A protein surface that mixes oily and charged side chains sets a binder two tasks: cover the hydrocarbon closely, and leave every charge with water or a partner. The site considered here is such a surface, with leucines, alanines and phenylalanines lying among arginines. It belongs to a Phage-Barnase-EndoU-ColicinE5/D-RelE like nuclease 2 domain-containing protein from Chloroflexota.

Target sequence: MVLNEGDGPRRFVDERGNEVRLSDERLRHILRRHPEMAFQAHRFAETLAEPDAIAPSRSRPAVRLYYRLYPDLRGRNRYVCIVVKQERGYSFILTAYLDRRIKEE

Starting nanobody: EVQLVESGGGLVQPGGSLTLSCAASGSGFETYPAAWYRQAPGKKRELVAGIYQDIVYGYADSVKGRFTISRDNAKNSVYLQMNSLRAEDTAVYYCAVIGILDPGDTHWGQGTLVTVSS

The two are predicted to dock like this:
């Protein structure tokens, strides 16, 4: 294992080439709230770059939900969902979890 | 680079128990998820259970209630207590430390064989 000792945010590129960032604080939040994501977070890059769907949030302006189906996942919750808030210059991940279907808010 | 060494495998009768151990070398072990996987002959490798800090994750349905994953950060070790063993638990068991964000960062031990047979 290569130990990660960097302090900066992790950076991803979404399906349109926009930068999406993940802070250490947000990653800790995701892993505390959705501990199964410790084992699925390697899929964040693919889900952002090649989503099956991107859904808007009705209740949260500038928020988009990126979904990708992973048929090999255990149980009913086989979509990775990444919740992204768009900002000027870049976007950032608010949270992520496994879901059983694509939702629109 | 971290190295993972599994131990505790062996031959056991159905209904028996084994404790698998995974010792890690290197600093920072406790900050990464650890897991036990298993692979039976001719089958795909499957997650048995994972642990991240003090949060246990992902017991396979076939092992729930029988297997317990735990971690001792002072010893840089992860354990799998396997009780009420069944023939279908026969497999090579692998310890892994999970690359959270990068698939290339996952590190695997060499495996320890568990055989459950009368």
């Amino acid at each position: 294992m290569v130990l990660n000792e960097g302090d900066g945010p992790r950076r991803f590129v979404d399906e349109r080439g926009n930068e999406v960032r993940l802070s250490d604080e947000r990653l800790r939040h995701i892993l505390r709230r959705h501990p199964e994501m410790a084992f699925q977070a390697h899929r964040f890059a693919e889900t952002l770059a090649e989503p099956d769907a991107i859904a808007p949030s009705r209740s949260r302006p500038a928020v988009r939900l990126y979904y990708r189906l992973y048929p090999d996942l255990r149980g009913r919750n086989r979509y990775v969902c990444i919740v992204v808030k768009q900002e000027r210059g870049y976007s950032f991940i608010l949270t992520a979890y496994l879901d059983r279907r694509i939702k629109e808010e | 680079e971290v190295q993972l060494v599994e131990s505790g495998g062996g031959l056991v009768q159905p209904g028996g128990s084994l404790t698998l151990s995974c010792a890690a070398s290197g600093s920072g072990f406790e900050t990464y998820p650890a897991a036990w996987y298993r692979q039976a002959p001719g089958k795909k490798r499957e997650l048995v259970a994972g642990i991240y800090q003090d949060i246990v994750y992902g017991y396979a349905d076939s092992v729930k209630g029988r297997f317990t994953i735990s971690r001792d950060n002072a010893k840089n070790s992860v354990y799998l207590q396997m009780n009420s063993l069944r023939a279908e638990d026969t497999a090579v068991y692998y310890c892994a430390v999970i690359g959270i964000l990068d698939p290339g960062d996952t590190h695997w031990g060499q495996g320890t064989l568990v055989t459950v047979s009368s």

Every structure and effect below is predicted, and none rests on a measurement. Numbering runs sequentially along each chain, without an antibody scheme. Mutations are always in the nanobody, whose binding loops are CDR1, CDR2 and CDR3. Each variant is built from and compared with the parent sequence, meaning the best design so far.

## Variant 1: Along CDR2

Problem: Gly50 grazes the target's Phe39, Tyr52 rests on its Leu31 and Ala38, and the Gly58 backbone hydrogen-bonds to its Arg74. Does Gly50Arg/Tyr52Phe/Gly58Glu compromise binding?

Solution: Yes, predicted binding is badly compromised, and no reliable pose emerges. Large charged side chains may not fit where the glycines sit, though no single mutation can be blamed.

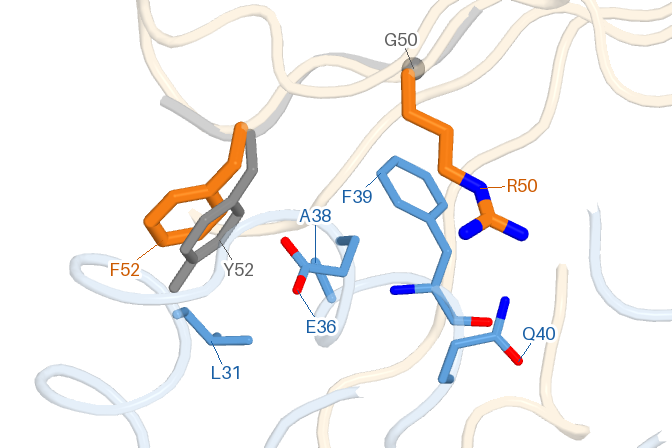
Tyr52Phe and Gly50Arg laid onto the parent's pose, with old side chains gray, new ones orange, and target residues including Leu31, Ala38 and Phe39 blue. Here and below, any dashes link polar atoms that lie close in one sampled model; some don't hold up in repeat predictions, and the text doesn't count them.

## Variant 2: Methionine at 52

Problem: Tyr52Met alone replaces the CDR2 ring lying against the target's Leu31 and Ala38. Should it go into an affinity-maturation round?

Solution: No; it seems to undermine modelled binding severely. The binder cannot be placed with confidence. Perhaps, in this parent, flexible methionine braces the loop less well than tyrosine.

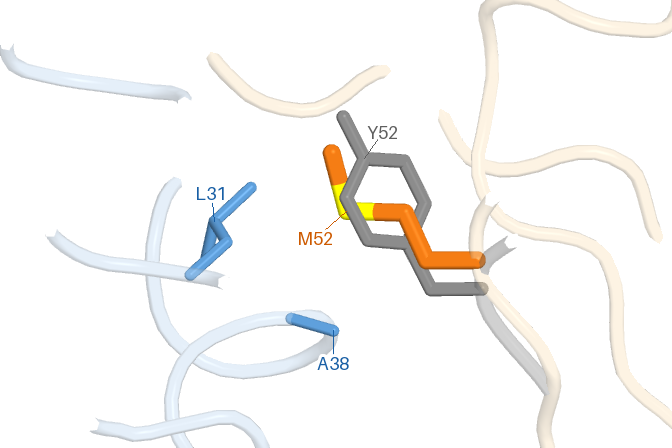
Tyr52Met beside target Leu31 and Ala38.

## Variant 3: All three loops

Problem: Glu30 has no steady contact, while Tyr57 covers target Pro35, Glu36 and Phe39. Ile100 touches target Leu27 and Leu31 and shares a backbone hydrogen bond with target His42. Tag Glu30Arg/Tyr57Leu/Ile100Leu as better, worse or a tie.

Solution: Worse, by prediction. Without a dependable pose, contacts cannot say which mutation is responsible.

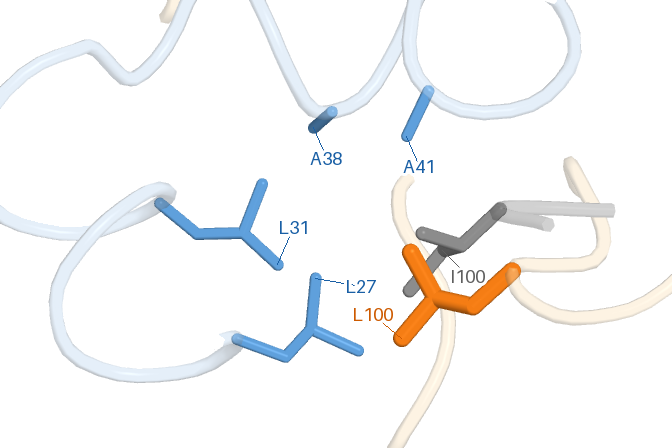
Ile100Leu laid onto the parent's pose near target Leu27, Leu31, Ala38 and Ala41.

## Variant 4: Positions 57 and 107

Problem: Tyr57 lies over target Pro35, Glu36 and Phe39, and His107 in CDR3 has no regular partner. What would you expect Tyr57Met/His107Leu to do to binding strength?

Solution: Probably nothing, as the two designs are computed to be about level. Met57 keeps target Glu36 and Phe39, Leu107 reaches target Val2, and binder Tyr32 gains a hydrogen bond to the backbone of target Leu3. These gains may offset the lost Pro35 contact.

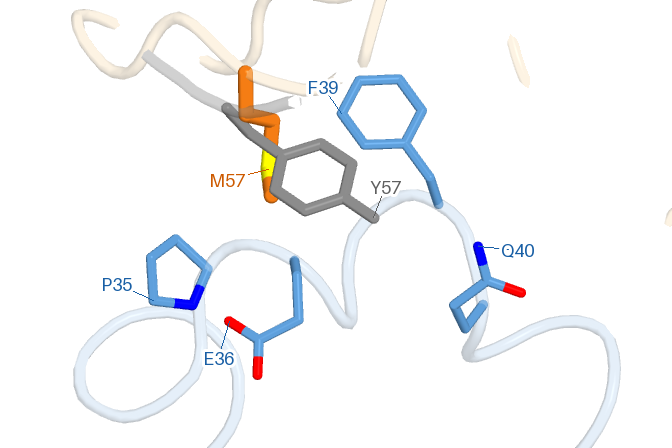
Tyr57Met with target Pro35, Glu36, Phe39 and Gln40.

## Variant 5: The CDR1 proline

Problem: Pro33 sits against the target's Ala38 and Phe39. Estimate whether Pro33Ile improves, impairs or maintains binding.

Solution: It likely maintains predicted binding, and is not kept. Ile33 touches the same pair, but the pose shifts. Binder Leu47 gains target Phe39 and loses its hydrogen bond to target Arg74, Ile55 gains target Leu31 and Arg32, and binder Tyr32 and Tyr52 lose some packing. It looks like an even trade.

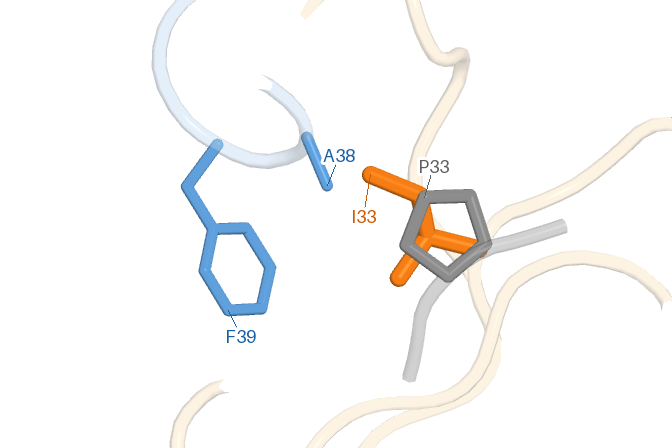
Pro33Ile next to target Ala38 and Phe39.

## Variant 6: Leucine at 103

Problem: Pro103 in CDR3 leans on target His42. Is Pro103Leu better, worse or the same as the parent sequence?

Solution: Worse in the prediction, with no trustworthy pose. Proline restricts the backbone, so it may help this version of the loop hold its shape.

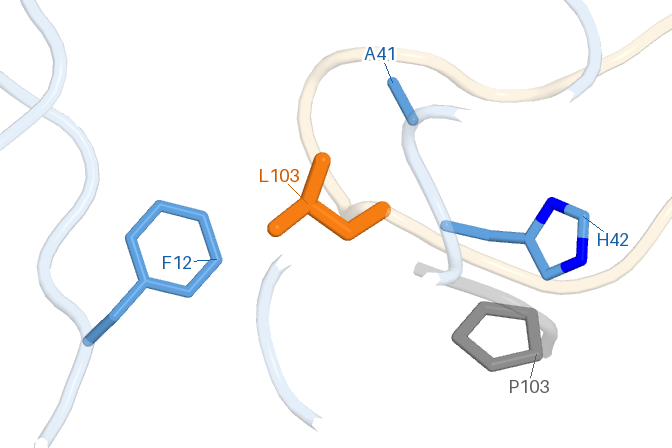
Pro103Leu laid onto the parent's pose by target Phe12, Ala41 and His42.

## Variant 7: Tyrosine at 27

Problem: Ser27 in CDR1 only brushes target Leu3. Does Ser27Tyr compromise binding?

Solution: No, modelled binding is intact and about unchanged. The tyrosine finds no lasting contact, which probably explains why the extra bulk matters so little. The starting design remains the parent.

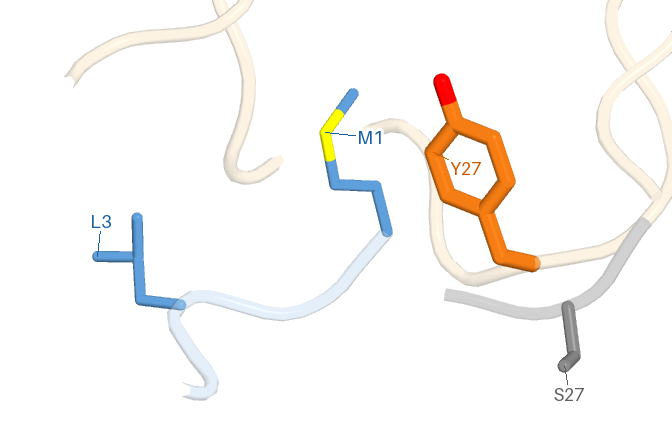
Ser27Tyr with target Met1 and Leu3.

## Variant 8: Positions 57 and 101

Problem: Tyr57 covers target Pro35, Glu36 and Phe39, while Leu101 in CDR3 sits among target Arg10, Leu22, Leu27, Ala41 and Phe44. Should Tyr57Leu/Leu101Trp go into affinity maturation?

Solution: Yes; it seems to boost predicted binding greatly, and this variant becomes the parent sequence. Trp101 keeps the leucine's partners and adds target Phe12, suggesting that its broad indole ring better fills the largely hydrophobic space between strands and helices. Leu57 settles on target Pro35 and Ala38.

The pose shifts too. Binder Asp54 forms a salt bridge with target Arg32, and Ile55 meets target Arg28 and Leu31, while binder Pro33 leaves target Ala38 and Phe39. The credit belongs to the two mutations together.

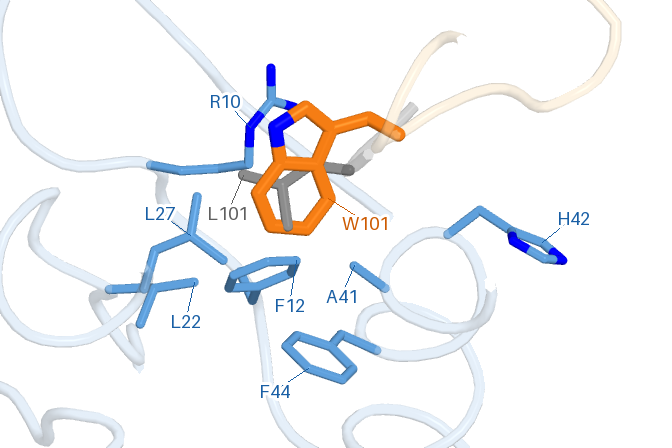
Leu101Trp among target Arg10, Phe12, Leu22, Leu27, Ala41 and Phe44.

## Variant 9: Positions 57, 100 and 103

Problem: Leu57 now touches target Pro35 and Ala38, Ile100 touches target Leu27 and Ala38, and Pro103 meets target His42. Is Leu57Phe/Ile100Met/Pro103Tyr best tagged better, worse or a tie?

Solution: Worse, by a wide computed margin. Phe57 adds target Phe39 and Met100 adds target Ala41, but Tyr103 hardly reaches His42. Losing the proline's fit may contribute, though the contacts do not explain so large a drop.

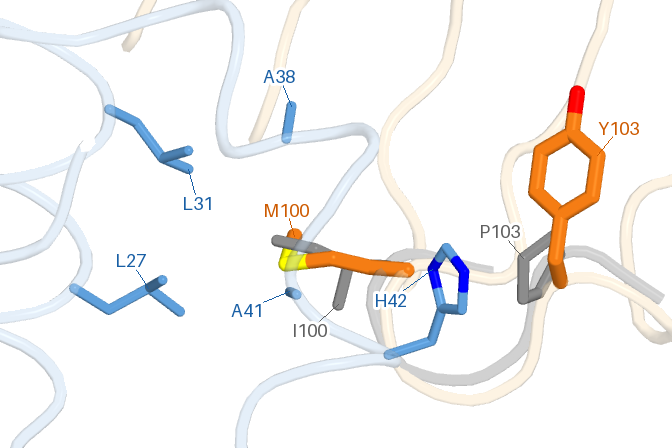
Ile100Met and Pro103Tyr near target Leu27, Ala38, Ala41 and His42.

## Variant 10: Neighbors in CDR3

Problem: Ile100 packs against target Leu27 and Ala38 and bonds to the His42 backbone, while Trp101 occupies the pocket between strands and helices. What do you expect from Ile100Leu/Trp101Ser?

Solution: Probably much weaker binding, according to the prediction. Ser101 merely skims target Phe12 and Ala45. In a shifted pose, Leu100 touches target Arg10, Leu27 and Ala41 without the backbone bond, and binder Asp54 loses its salt bridge. Small, polar serine presumably leaves the pocket unfilled.

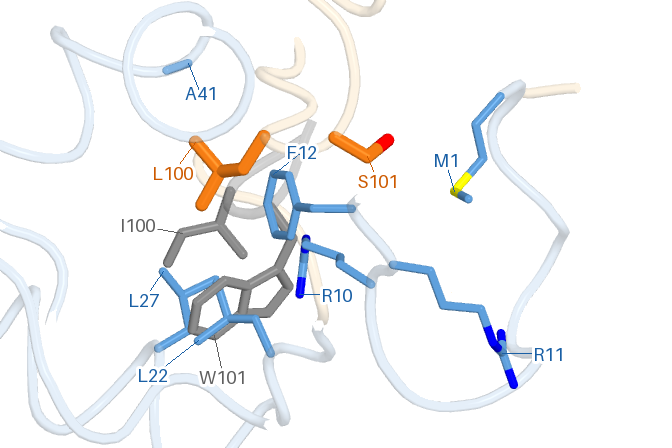
Trp101Ser and Ile100Leu, with the old binder laid onto the new pose, near target Arg10, Phe12, Leu27 and Ala41.

## Variant 11: Positions 52 and 55

Problem: In CDR2, Tyr52 contacts target Leu31, and Ile55 spans target Arg28, Leu31 and Arg32. Estimate whether Tyr52Glu/Ile55Val improves, impairs or maintains binding.

Solution: It likely impairs it, with a steep predicted loss and no convincing pose. Placing a charge beside the target's leucine while trimming the hydrocarbon that covers it is a plausible cause.

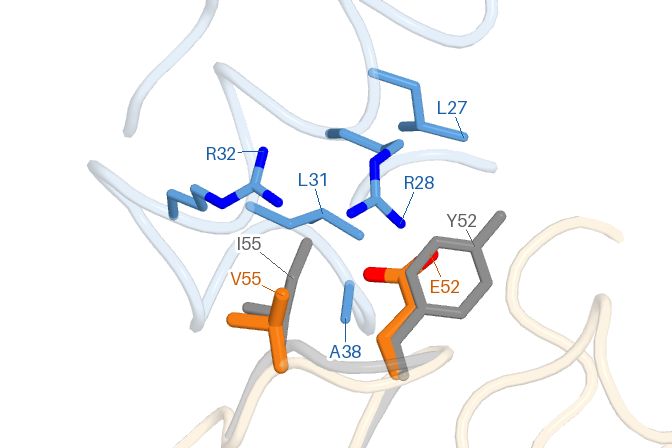
Ile55Val and Tyr52Glu laid onto the parent's pose by target Arg28, Leu31 and Arg32.

## Variant 12: Serine at 103

Problem: Pro103Ser replaces the CDR3 ring that rests on target His42. Is this variant better, worse or the same as its parent?

Solution: Far worse, as modelled. Ser103 makes no steady contact and the pose moves. Despite some new packing elsewhere, Ile55 loses target Leu31, and Leu57 and Ile100 both lose target Ala38. In this parent, the proline appears to help position more than its own loop.

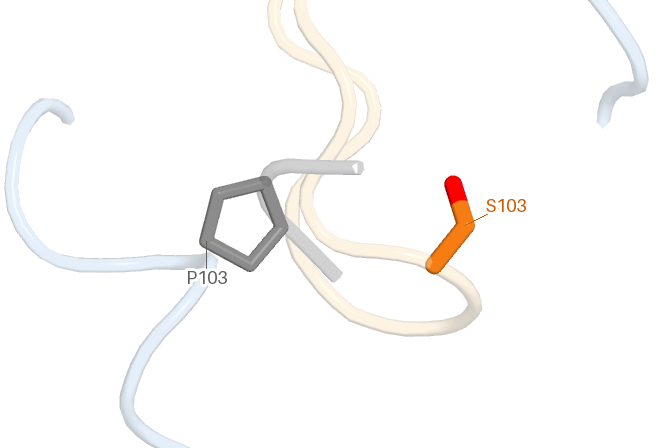
Pro103Ser, with the old binder laid onto the new pose and no target residue close enough to draw.

## Variant 13: Valine and arginine in CDR3

Problem: Ile100 lies on target Leu27 and Ala38, and Trp101 fills the pocket bordered by target Arg10. Does Ile100Val/Trp101Arg compromise binding?

Solution: Yes, it is predicted to do so severely, and the pose becomes uncertain. Arginine would bring a positive charge into oily surroundings beside another arginine, which is probably costly. The shorter valine may add to the loss.

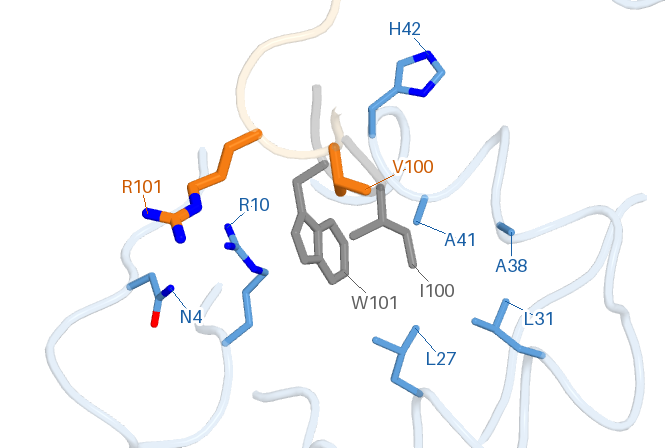
Trp101Arg and Ile100Val laid onto the parent's pose near target Arg10, Leu27, Ala38 and Ala41.

## Variant 14: Positions 52 and 103

Problem: Tyr52 touches target Leu31, and Pro103 touches target His42. Does Tyr52Ile/Pro103Asn belong in an affinity-maturation round?

Solution: Not on this parent; it seems to undermine computed binding heavily. No reliable pose is available to separate the effects on the two loops.

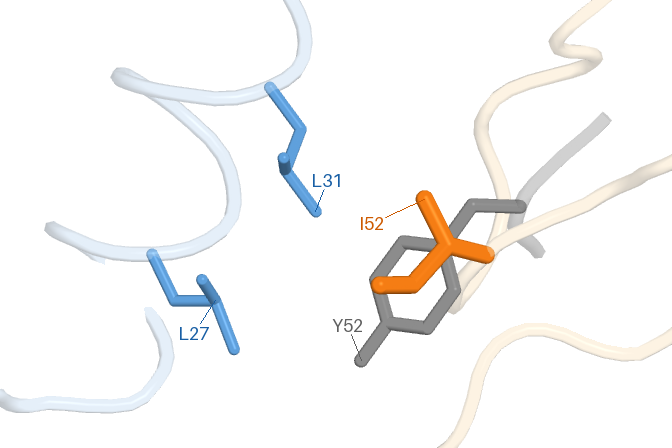
Tyr52Ile beside target Leu27 and Leu31.

## Variant 15: Methionine at 55

Problem: Ile55 in CDR2 lies across target Arg28, Leu31 and Arg32. Tag Ile55Met as better, worse or a tie.

Solution: Worse, the prediction says. Met55 keeps both arginines but misses Leu31. Binder Asp54 loses its salt bridge, and Leu57 and Ile100 lose some packing. Branched isoleucine may seat CDR2 on this helix more firmly than a flexible chain can.

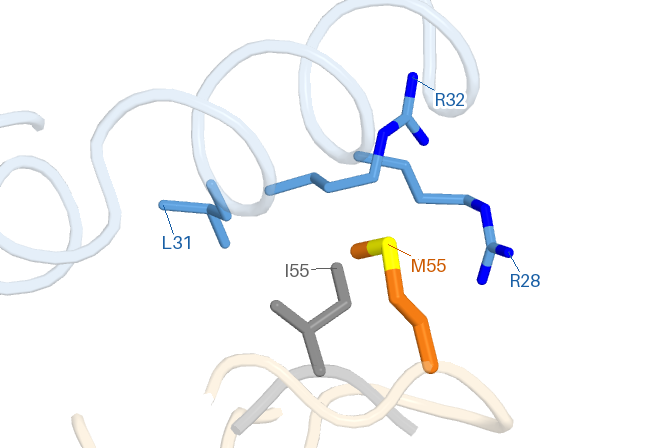
Ile55Met with target Arg28, Leu31 and Arg32.

## Variant 16: Along CDR3

Problem: Ile100 contacts target Leu27 and Ala38 and the His42 backbone, whereas binder Gly104 and Thr106 have no steady partners. What would you expect Ile100Leu/Gly104Asp/Thr106Ser to do to binding?

Solution: Probably strengthen it. The prediction improves, and all three mutations enter the parent sequence. Leu100 keeps the isoleucine's contacts and adds target Ala41, while Asp104 and Ser106 make no steady contact. Leucine may fit better here, but it also appears in two losing variants, and the other mutations could matter by shaping the loop.

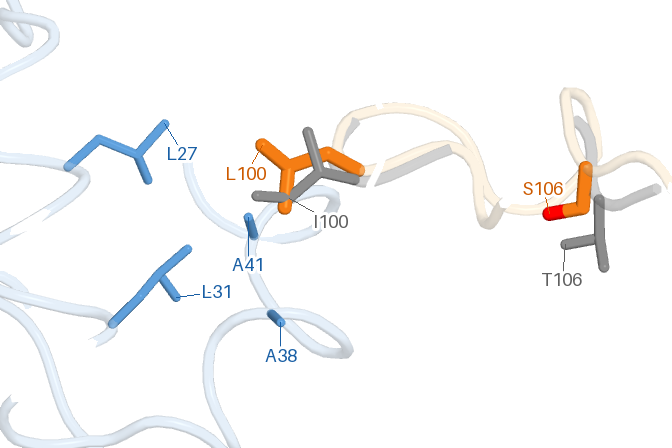
Ile100Leu and Thr106Ser, with target Leu27, Leu31, Ala38 and Ala41.

## Variant 17: Positions 52 and 103 revisited

Problem: In the new parent, Tyr52 still meets target Leu31, and Pro103 still meets target His42. Estimate whether Tyr52Ile/Pro103Asn improves, impairs or maintains binding here.

Solution: It likely maintains modelled binding, so the parent stays. Ile52 touches target Leu3 and Leu31, and Asn103 both packs against and hydrogen-bonds to target His42. The same pair fares very poorly in variant 14, so the revised CDR3 apparently makes these positions more tolerant.

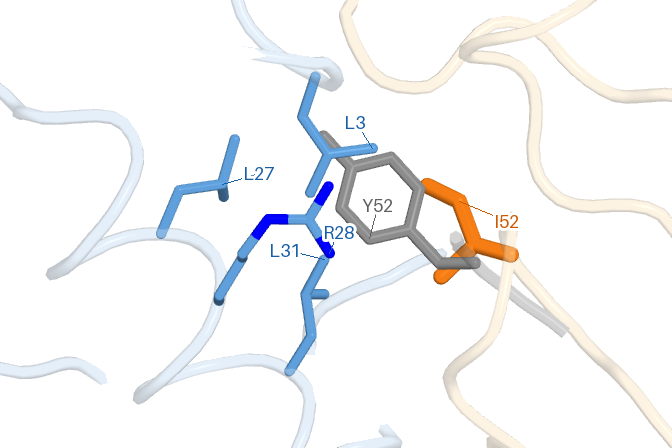
Tyr52Ile near target Leu3, Leu27, Arg28 and Leu31.

## Variant 18: Positions 55 and 98

Problem: Ile55 covers target Arg28, Leu31 and Arg32, and Ile98 in CDR3 touches target Phe39. Is Ile55Asp/Ile98Leu better, worse or the same as the parent sequence?

Solution: Much worse, by prediction. Leu98 keeps target Phe39, and Asp55 forms salt bridges with both arginines. However, it gives up target Leu31, binder Asp54 loses its own bridge to Arg32, and Leu57 moves from target Pro35 and Ala38 to Leu31. The new charge pairs probably cannot repay the disrupted packing.

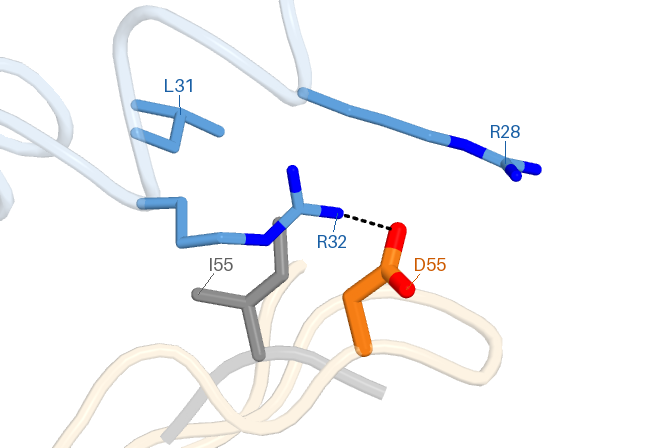
Ile55Asp with target Arg28, Leu31 and Arg32.

## Variant 19: Position 33 revisited

Problem: Pro33 in CDR1 has no steady target contact in this parent. Does Pro33Ile compromise binding?

Solution: It doesn't; it strengthens predicted binding and is kept. Ile33 reaches target Ala38 and Phe39, although binder Ile98 lets go of Phe39. In variant 5, proline already touches that pair and the swap is neutral. Here isoleucine seems to close a gap that proline leaves open.

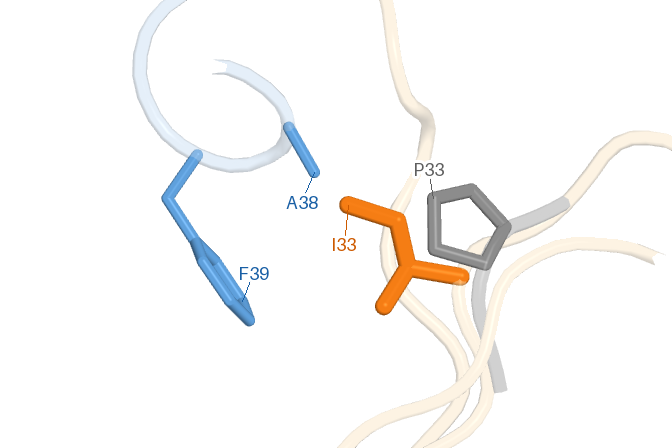
Pro33Ile beside target Ala38 and Phe39.

## What this target wants

Variant 19 is the best design overall and is predicted to bind far better than the start. It carries Pro33Ile/Tyr57Leu/Ile100Leu/Leu101Trp/Gly104Asp/Thr106Ser.

Final sequence: EVQLVESGGGLVQPGGSLTLSCAASGSGFETYIAAWYRQAPGKKRELVAGIYQDIVLGYADSVKGRFTISRDNAKNSVYLQMNSLRAEDTAVYYCAVIGLWDPDDSHWGQGTLVTVSS

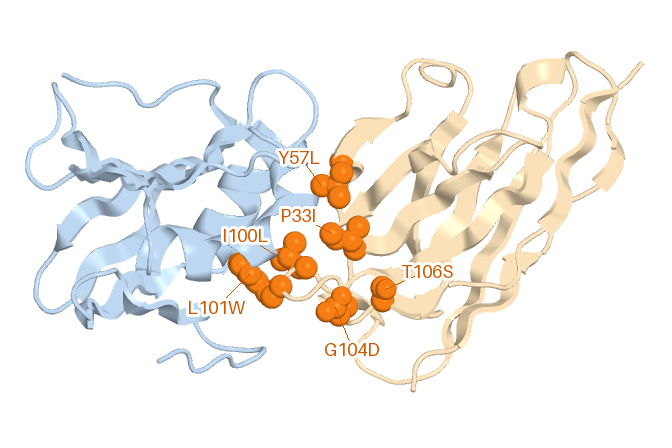
The final complex, with the target pale blue, the binder pale orange, and side chains that differ from the start as orange spheres.

The predictions favor a large aromatic side chain at binder position 101, where tryptophan lies among target Arg10, Phe12, Leu22, Leu27, Ala41 and Phe44. Across the helices they favor branched hydrocarbon: Leu100 on target Leu27, Ala38 and Ala41, Leu57 on target Pro35 and Ala38, and Ile33 on target Ala38 and Phe39, with framework Leu47 also covering Phe39.

Around the target's Arg28 and Arg32, the favored design divides the work. Binder Asp54 pairs with both charges and Gln53 hydrogen-bonds to Arg28, while Ile55 packs against the arginines and target Leu31. Tyr52 on target Leu31 and Pro103 on target His42 are the safest choices at their positions, although isoleucine and asparagine together match them in one background.

The predictions argue against methionine at 55, and against the combinations that put a small polar or positive residue at 101, an acid at 52 or 55, or bulky charges in place of the CDR2 glycines. They also favor retesting a mutation once the parent changes, since a side chain's value here depends on how the rest of the nanobody sits.